Side-chain replacements in a nanobody against a Rhodobacterales SH3 domain-containing protein

The target is an SH3 domain-containing protein from Rhodobacterales, possibly just one domain of it, and the binder is a 117-residue nanobody.

Target sequence: MRITAAMVFLMLAGPVQAQRLAVPVDTSCPADSQAACAGAATVTGLNPQGDGFLAIRTGPGTRYKVIGKLYNGDEVTTYRSHGEWQAVRGRGVTGWVHGRWLDNHRP

Starting nanobody: QVQLVESGGGLVQAGDSLRLSCAASGRTDSILAMGWFRQAPGKERERVAYIVLIDGFTDYADSVKGRFTISRDNAKRTLYLQMNTLKPEDTAVYYCVAKTYSGTEYWGQGTQVTVSS

Modelled complex:
């Protein structure tokens, strides 16, 4: 058996990714009409001639550490936003991205 | 298409516990989040709790925090609501709901929970 119980233990330690964020994801749901305040969106509009990626950061602002990268066409799970910044999960990383680069929202 | 079937409702006394189950079938790989709503007679439907399947994030209505726990068994494709320290005001029809990545919501038929004082 090479898929280890240690990986299962880490998953059972709760939301380790949320504890690494400088600003935690807000899972509260003030809207009373939806089953969950989580949705989906698509990364769009990045310049392929430039950096070509959207930084995932530990908080809602460019001063926060980069912890991941997203690319045009990536699908993300979306949580509550704060200002221009959107909490997301994409490519296995939970964090904050600038909302300008998200489109095709399915709230 | 997603189909949801609730079970586990019934008549209990105040202070008792009860566990609701919701079996999901069909295109369950399309589900982003699952939750529980309840509706008492003459009242508006209210969200009780939800869980996001990919990362396990949860939220609860203030009225049930500390008493109810939402969870999922991925192997069985089953959502649970553990309800502890039940009160008469918890009396309602409880509905399982699944939200897909497209934003479509699927609802179960509901299961009655009645808490007598």

The site combines a loop on the target, running roughly from V25 to A38, with strand residues including G39, Y79, R89 and T94. Numbering is sequential along each chain and follows no antibody scheme. All structures and binding effects here are computational predictions, not measurements. Each mutant is made from, and compared with, the best design so far, which I call the template.

The first replacement is D59->R in CDR2, and this mutant is predicted to bind much less strongly than the template. D59 rests against target T27 and S28 and hydrogen-bonds to the backbone of C29, while arginine keeps only the S28 contact. A long, positive side chain may be a poor match beside this loop.

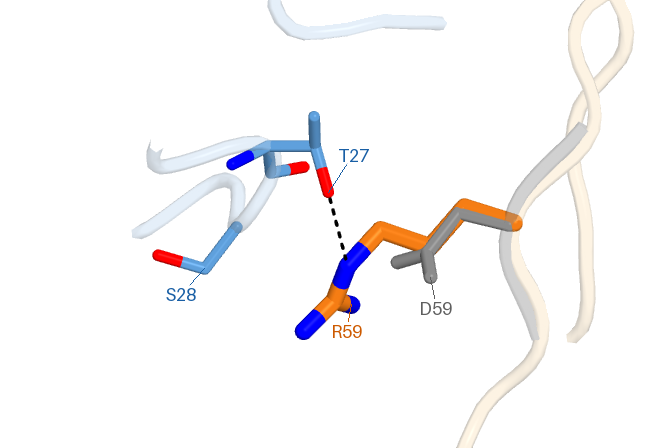
D59->R near target T27 and S28, with the old binder laid onto the new pose, the old side chain gray, the new one orange and target residues blue. Throughout, dashed lines are the polar contacts of just the one model drawn; the text goes by what most predictions agree on, which may be fewer bonds.

Carrying K99->M in CDR3, the binder is expected to attach far less firmly. The lysine hydrogen-bonds to target Q34 and the backbones of A36, A38 and P107. Methionine has similar reach but no amino group to donate those bonds, and it only grazes the surface. New contacts elsewhere, including binder D55 with target T77, apparently do not compensate.

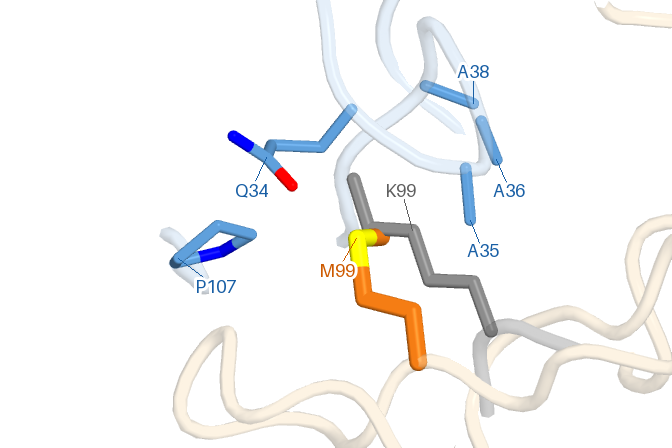
K99->M beside target Q34, A35, A36, A38 and P107.

The D55->V mutant, modelled with the target, looks like a much weaker binder. In CDR2, D55 hydrogen-bonds to target Y79 and lies against the positive R89. Valine offers neither charge nor a hydrogen-bonding group, which may be the trouble, though there is no reliable pose to inspect.

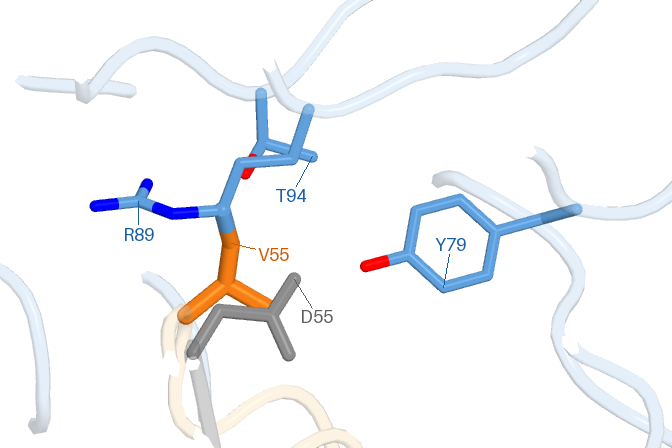
D55->V with target Y79, R89 and T94.

So here's the deal with D55->Q: predicted binding is far worse. Glutamine can form hydrogen bonds, yet the model cannot place this binder with confidence. Polarity alone seems insufficient next to target R89.

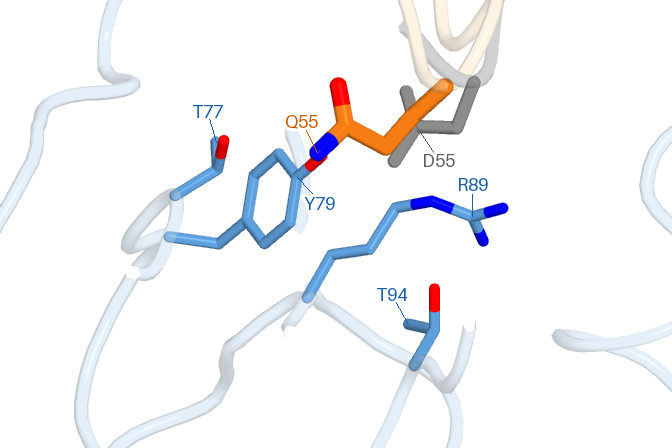
D55->Q laid onto the template's pose, near target T77, Y79, R89 and T94.

It seems from the model that D59->G binds less strongly than the template. Glycine makes no lasting target contact, and binder R47 and K99 lose their backbone bonds to target C29 and A36, although binder L32 gains a contact with T77. A side chain at 59 may help seat the target loop for other binder residues.

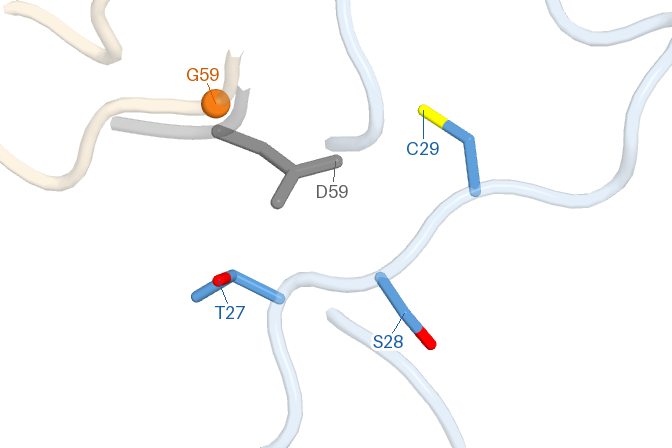
D59->G beside target T27, S28 and C29.

With V97->D in CDR3, the predicted attachment is much less firm. Valine sits against target A35, whereas aspartate merely brushes A36, and framework residue R47 loses its bonds to the target backbone at C29 and Q34. Putting a charge against this small nonpolar patch is probably costly.

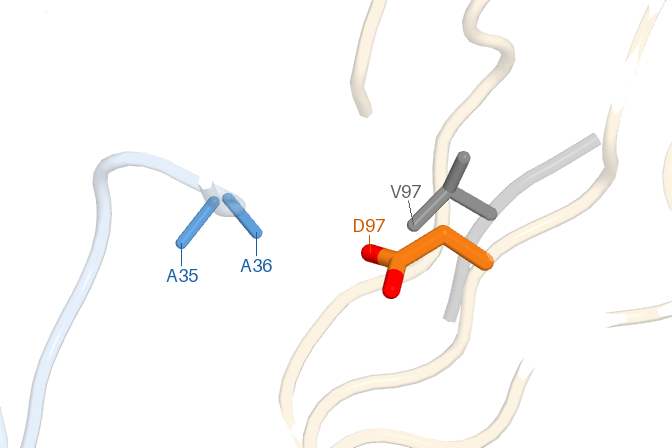
V97->D beside target A35 and A36.

Modelled in complex, the F57->Y mutant in CDR2 is about the same as a binder. Both rings lie against target V25, T27, Y79 and T94. The added hydroxyl finds no hydrogen-bonding partner on the target, and the template keeps F57.

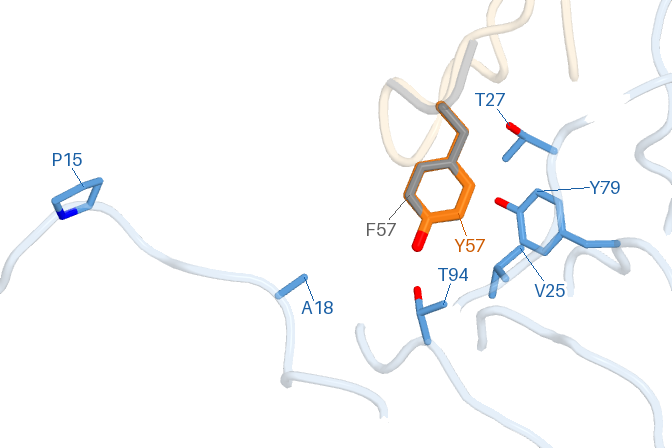
F57->Y with target P15, A18, V25, T27, Y79 and T94.

As for L32->I in CDR1, it is computed to bind far worse. Leucine lies against target A38 and G39, and its isomer gives no trustworthy pose. Isoleucine branches closer to the backbone, so my guess is that shape matters against these very small residues.

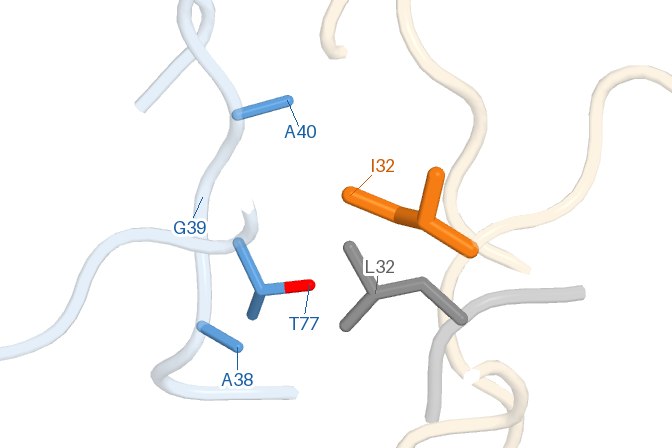
L32->I near target A38, G39, A40 and T77.

The prediction for Y50->M in CDR2 is much weaker binding than the template. Methionine still touches target C29 and A36 but cannot reproduce the tyrosine's hydrogen bond to the T27 backbone. The loss could reflect the missing hydroxyl, the missing rigid ring, or both.

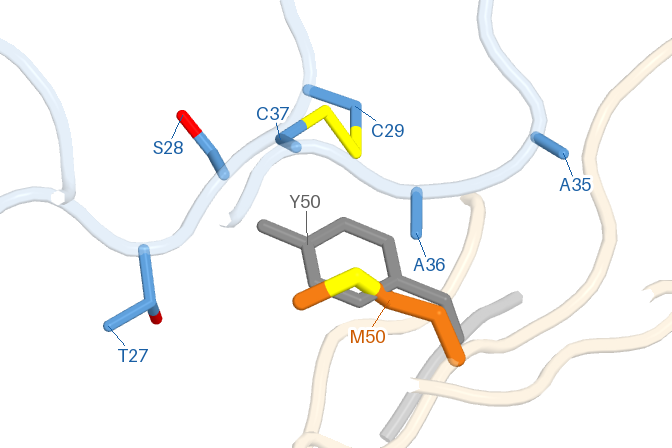
Y50->M with target T27, S28, C29, A35, A36 and C37.

Carrying D59->Q, the binder is expected to attach about as firmly, so the template stays. Glutamine gives up the target T27 contact and the C29 hydrogen bond, keeping only S28. Arginine does the same and fares much worse, so contacts alone do not explain the difference. Its positive charge or extra length may be responsible.

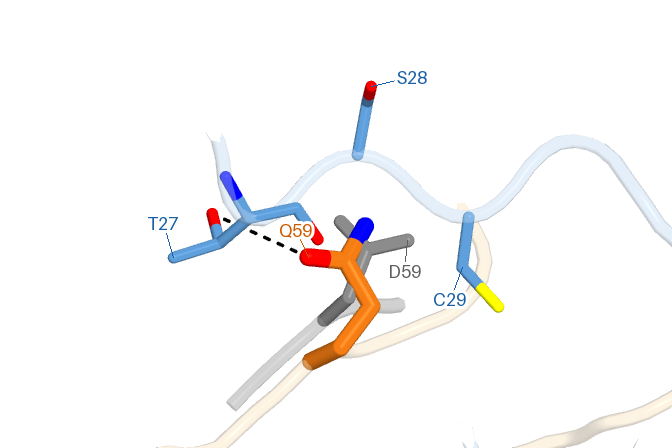
D59->Q beside target T27, S28 and C29.

The L32->H mutant comes out of the modelling as a far weaker binder. No dependable pose emerges to compare with leucine's fit on target A38 and G39. A flat, polar ring presumably suits that patch poorly.

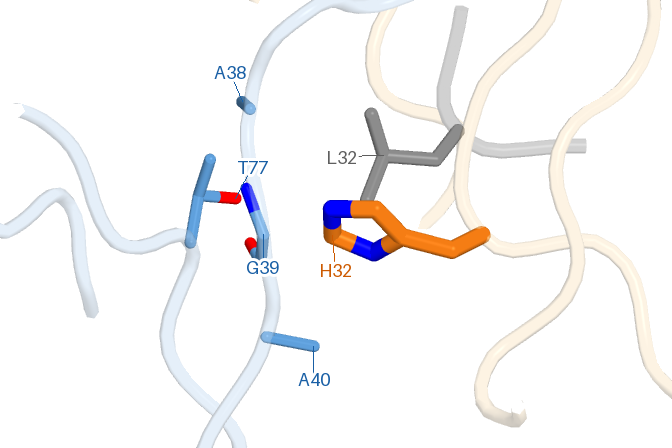
L32->H near target A38, G39, A40 and T77.

Here's the deal with D55->E: predicted binding is better, and this mutant becomes the template. Glutamate gives up the hydrogen bond to target Y79 but forms a salt bridge with R89 and a hydrogen bond to T94, lying against both. Elsewhere, binder R47 gains a salt bridge with target D32, and binder F57 loses touch with T94. The extra methylene probably lets the same negative charge reach a better position.

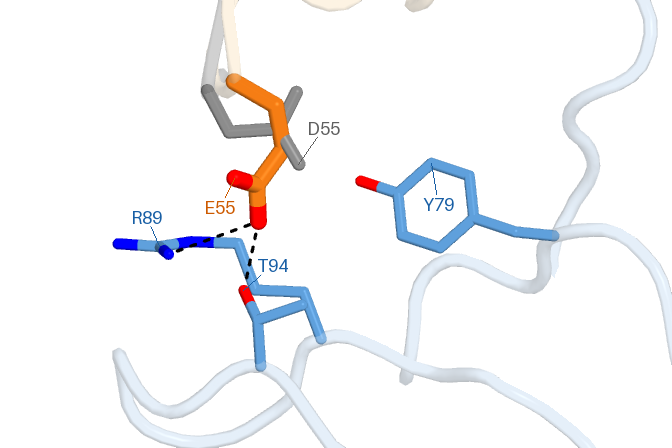
D55->E with target Y79, R89 and T94.

It appears from the model that F57->L binds much less strongly than the new template. Leucine keeps target T27 and Y79 but loses V25. Its CDR2 neighbours slip too: V52 leaves target Y79, I54 leaves R89, and E55 loses its bond to T94. Since tyrosine is tolerated, a broad aromatic ring likely supports this whole cluster.

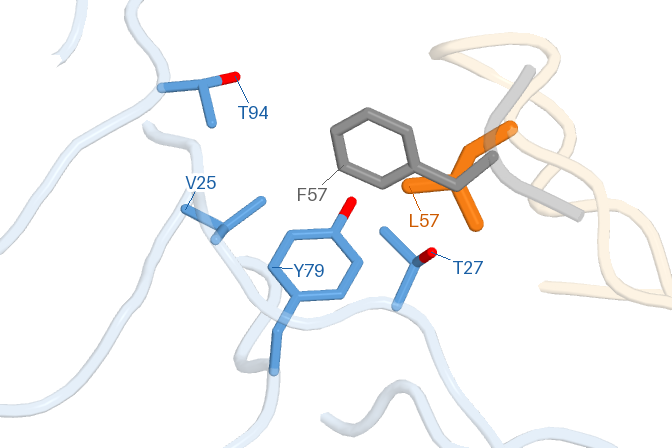
F57->L with target V25, T27, Y79 and T94.

With D59->N, the binder is expected to attach more firmly, and this replacement joins E55 in the template. Asparagine trades aspartate's contacts for a hydrogen bond to the target T27 backbone. Binder Y50 and T58 both let go of T27, and Y50 now touches target C37 and bonds to its backbone. Unlike a carboxylate, an amide can donate to a backbone carbonyl. That may favor the rearrangement, with the longer glutamine missing the geometry.

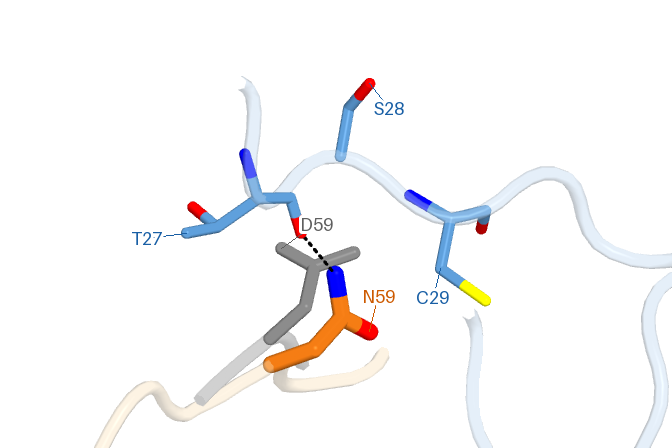
D59->N beside target T27, S28 and C29.

The E55->N mutant, modelled with the target, is seemingly a much weaker binder. Glutamate lies against target Y79, R89 and T94, and the shorter, neutral asparagine cannot replace its salt bridge. No convincing pose is found, so the amide that suits position 59 does not appear to suit 55.

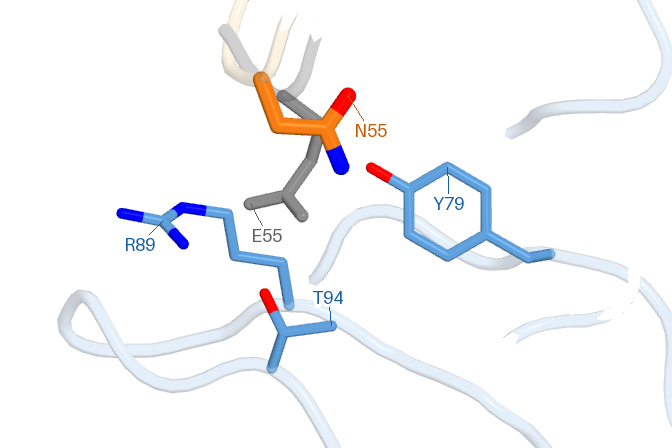
E55->N laid onto the template's pose, near target Y79, R89 and T94.

The story with E55->W is that predicted binding is far worse. Tryptophan could in principle stack on target R89 or Y79, but the model settles on no clear pose. Every neutral residue tried at 55 behaves this way, which points to charge more than size.

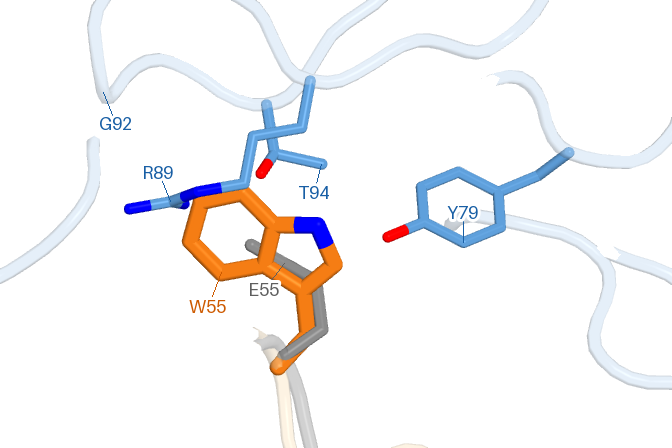
E55->W laid onto the template's pose, near target Y79, R89, G92 and T94.

Tried on the template with E55 and N59, L32->I is predicted to bind much less strongly. Leucine now touches target T77 as well as A38 and G39, and isoleucine again leaves the pose uncertain. The preference for leucine thus holds in both backgrounds.

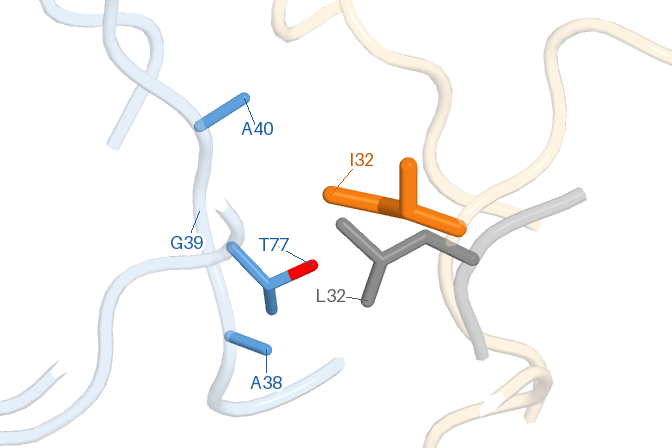
L32->I in the E55/N59 background, near target A38, G39, A40 and T77.

The best design overall is D55->E/D59->N, which has a confidently modelled interface and is predicted to bind far better than the starting nanobody.

Final sequence: QVQLVESGGGLVQAGDSLRLSCAASGRTDSILAMGWFRQAPGKERERVAYIVLIEGFTNYADSVKGRFTISRDNAKRTLYLQMNTLKPEDTAVYYCVAKTYSGTEYWGQGTQVTVSS

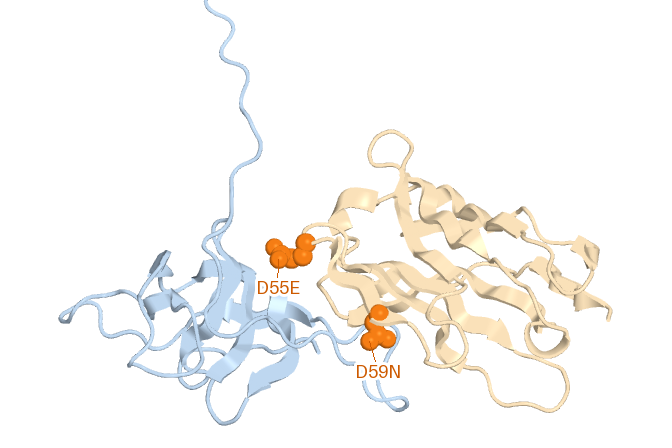
The final complex, with the target pale blue, the binder pale orange and the changed side chains E55 and N59 as orange spheres.

So what does this target want? On its strands, the predictions favor an acid at binder position 55, preferably glutamate, to pair with target R89 and bond to T94. They also favor an aromatic ring at 57, across target V25, T27 and Y79, and leucine at 32, against target A38, G39 and T77.

Along the target loop, they favor side chains that hydrogen-bond to exposed backbone: asparagine at 59 for T27, tyrosine at 50 for C37, and lysine at 99 for A36 and A38, as well as P107 at the chain's end. Nonpolar valine suits 97, against target A35. Binder R47 also bonds to this loop, and binder F37 and E105 touch A35, but none of these three is varied here.

The predictions argue against a neutral residue at 55, arginine or glycine at 59, an acid at 97, methionine at 50 or 99, leucine at 57, and isoleucine or histidine at 32.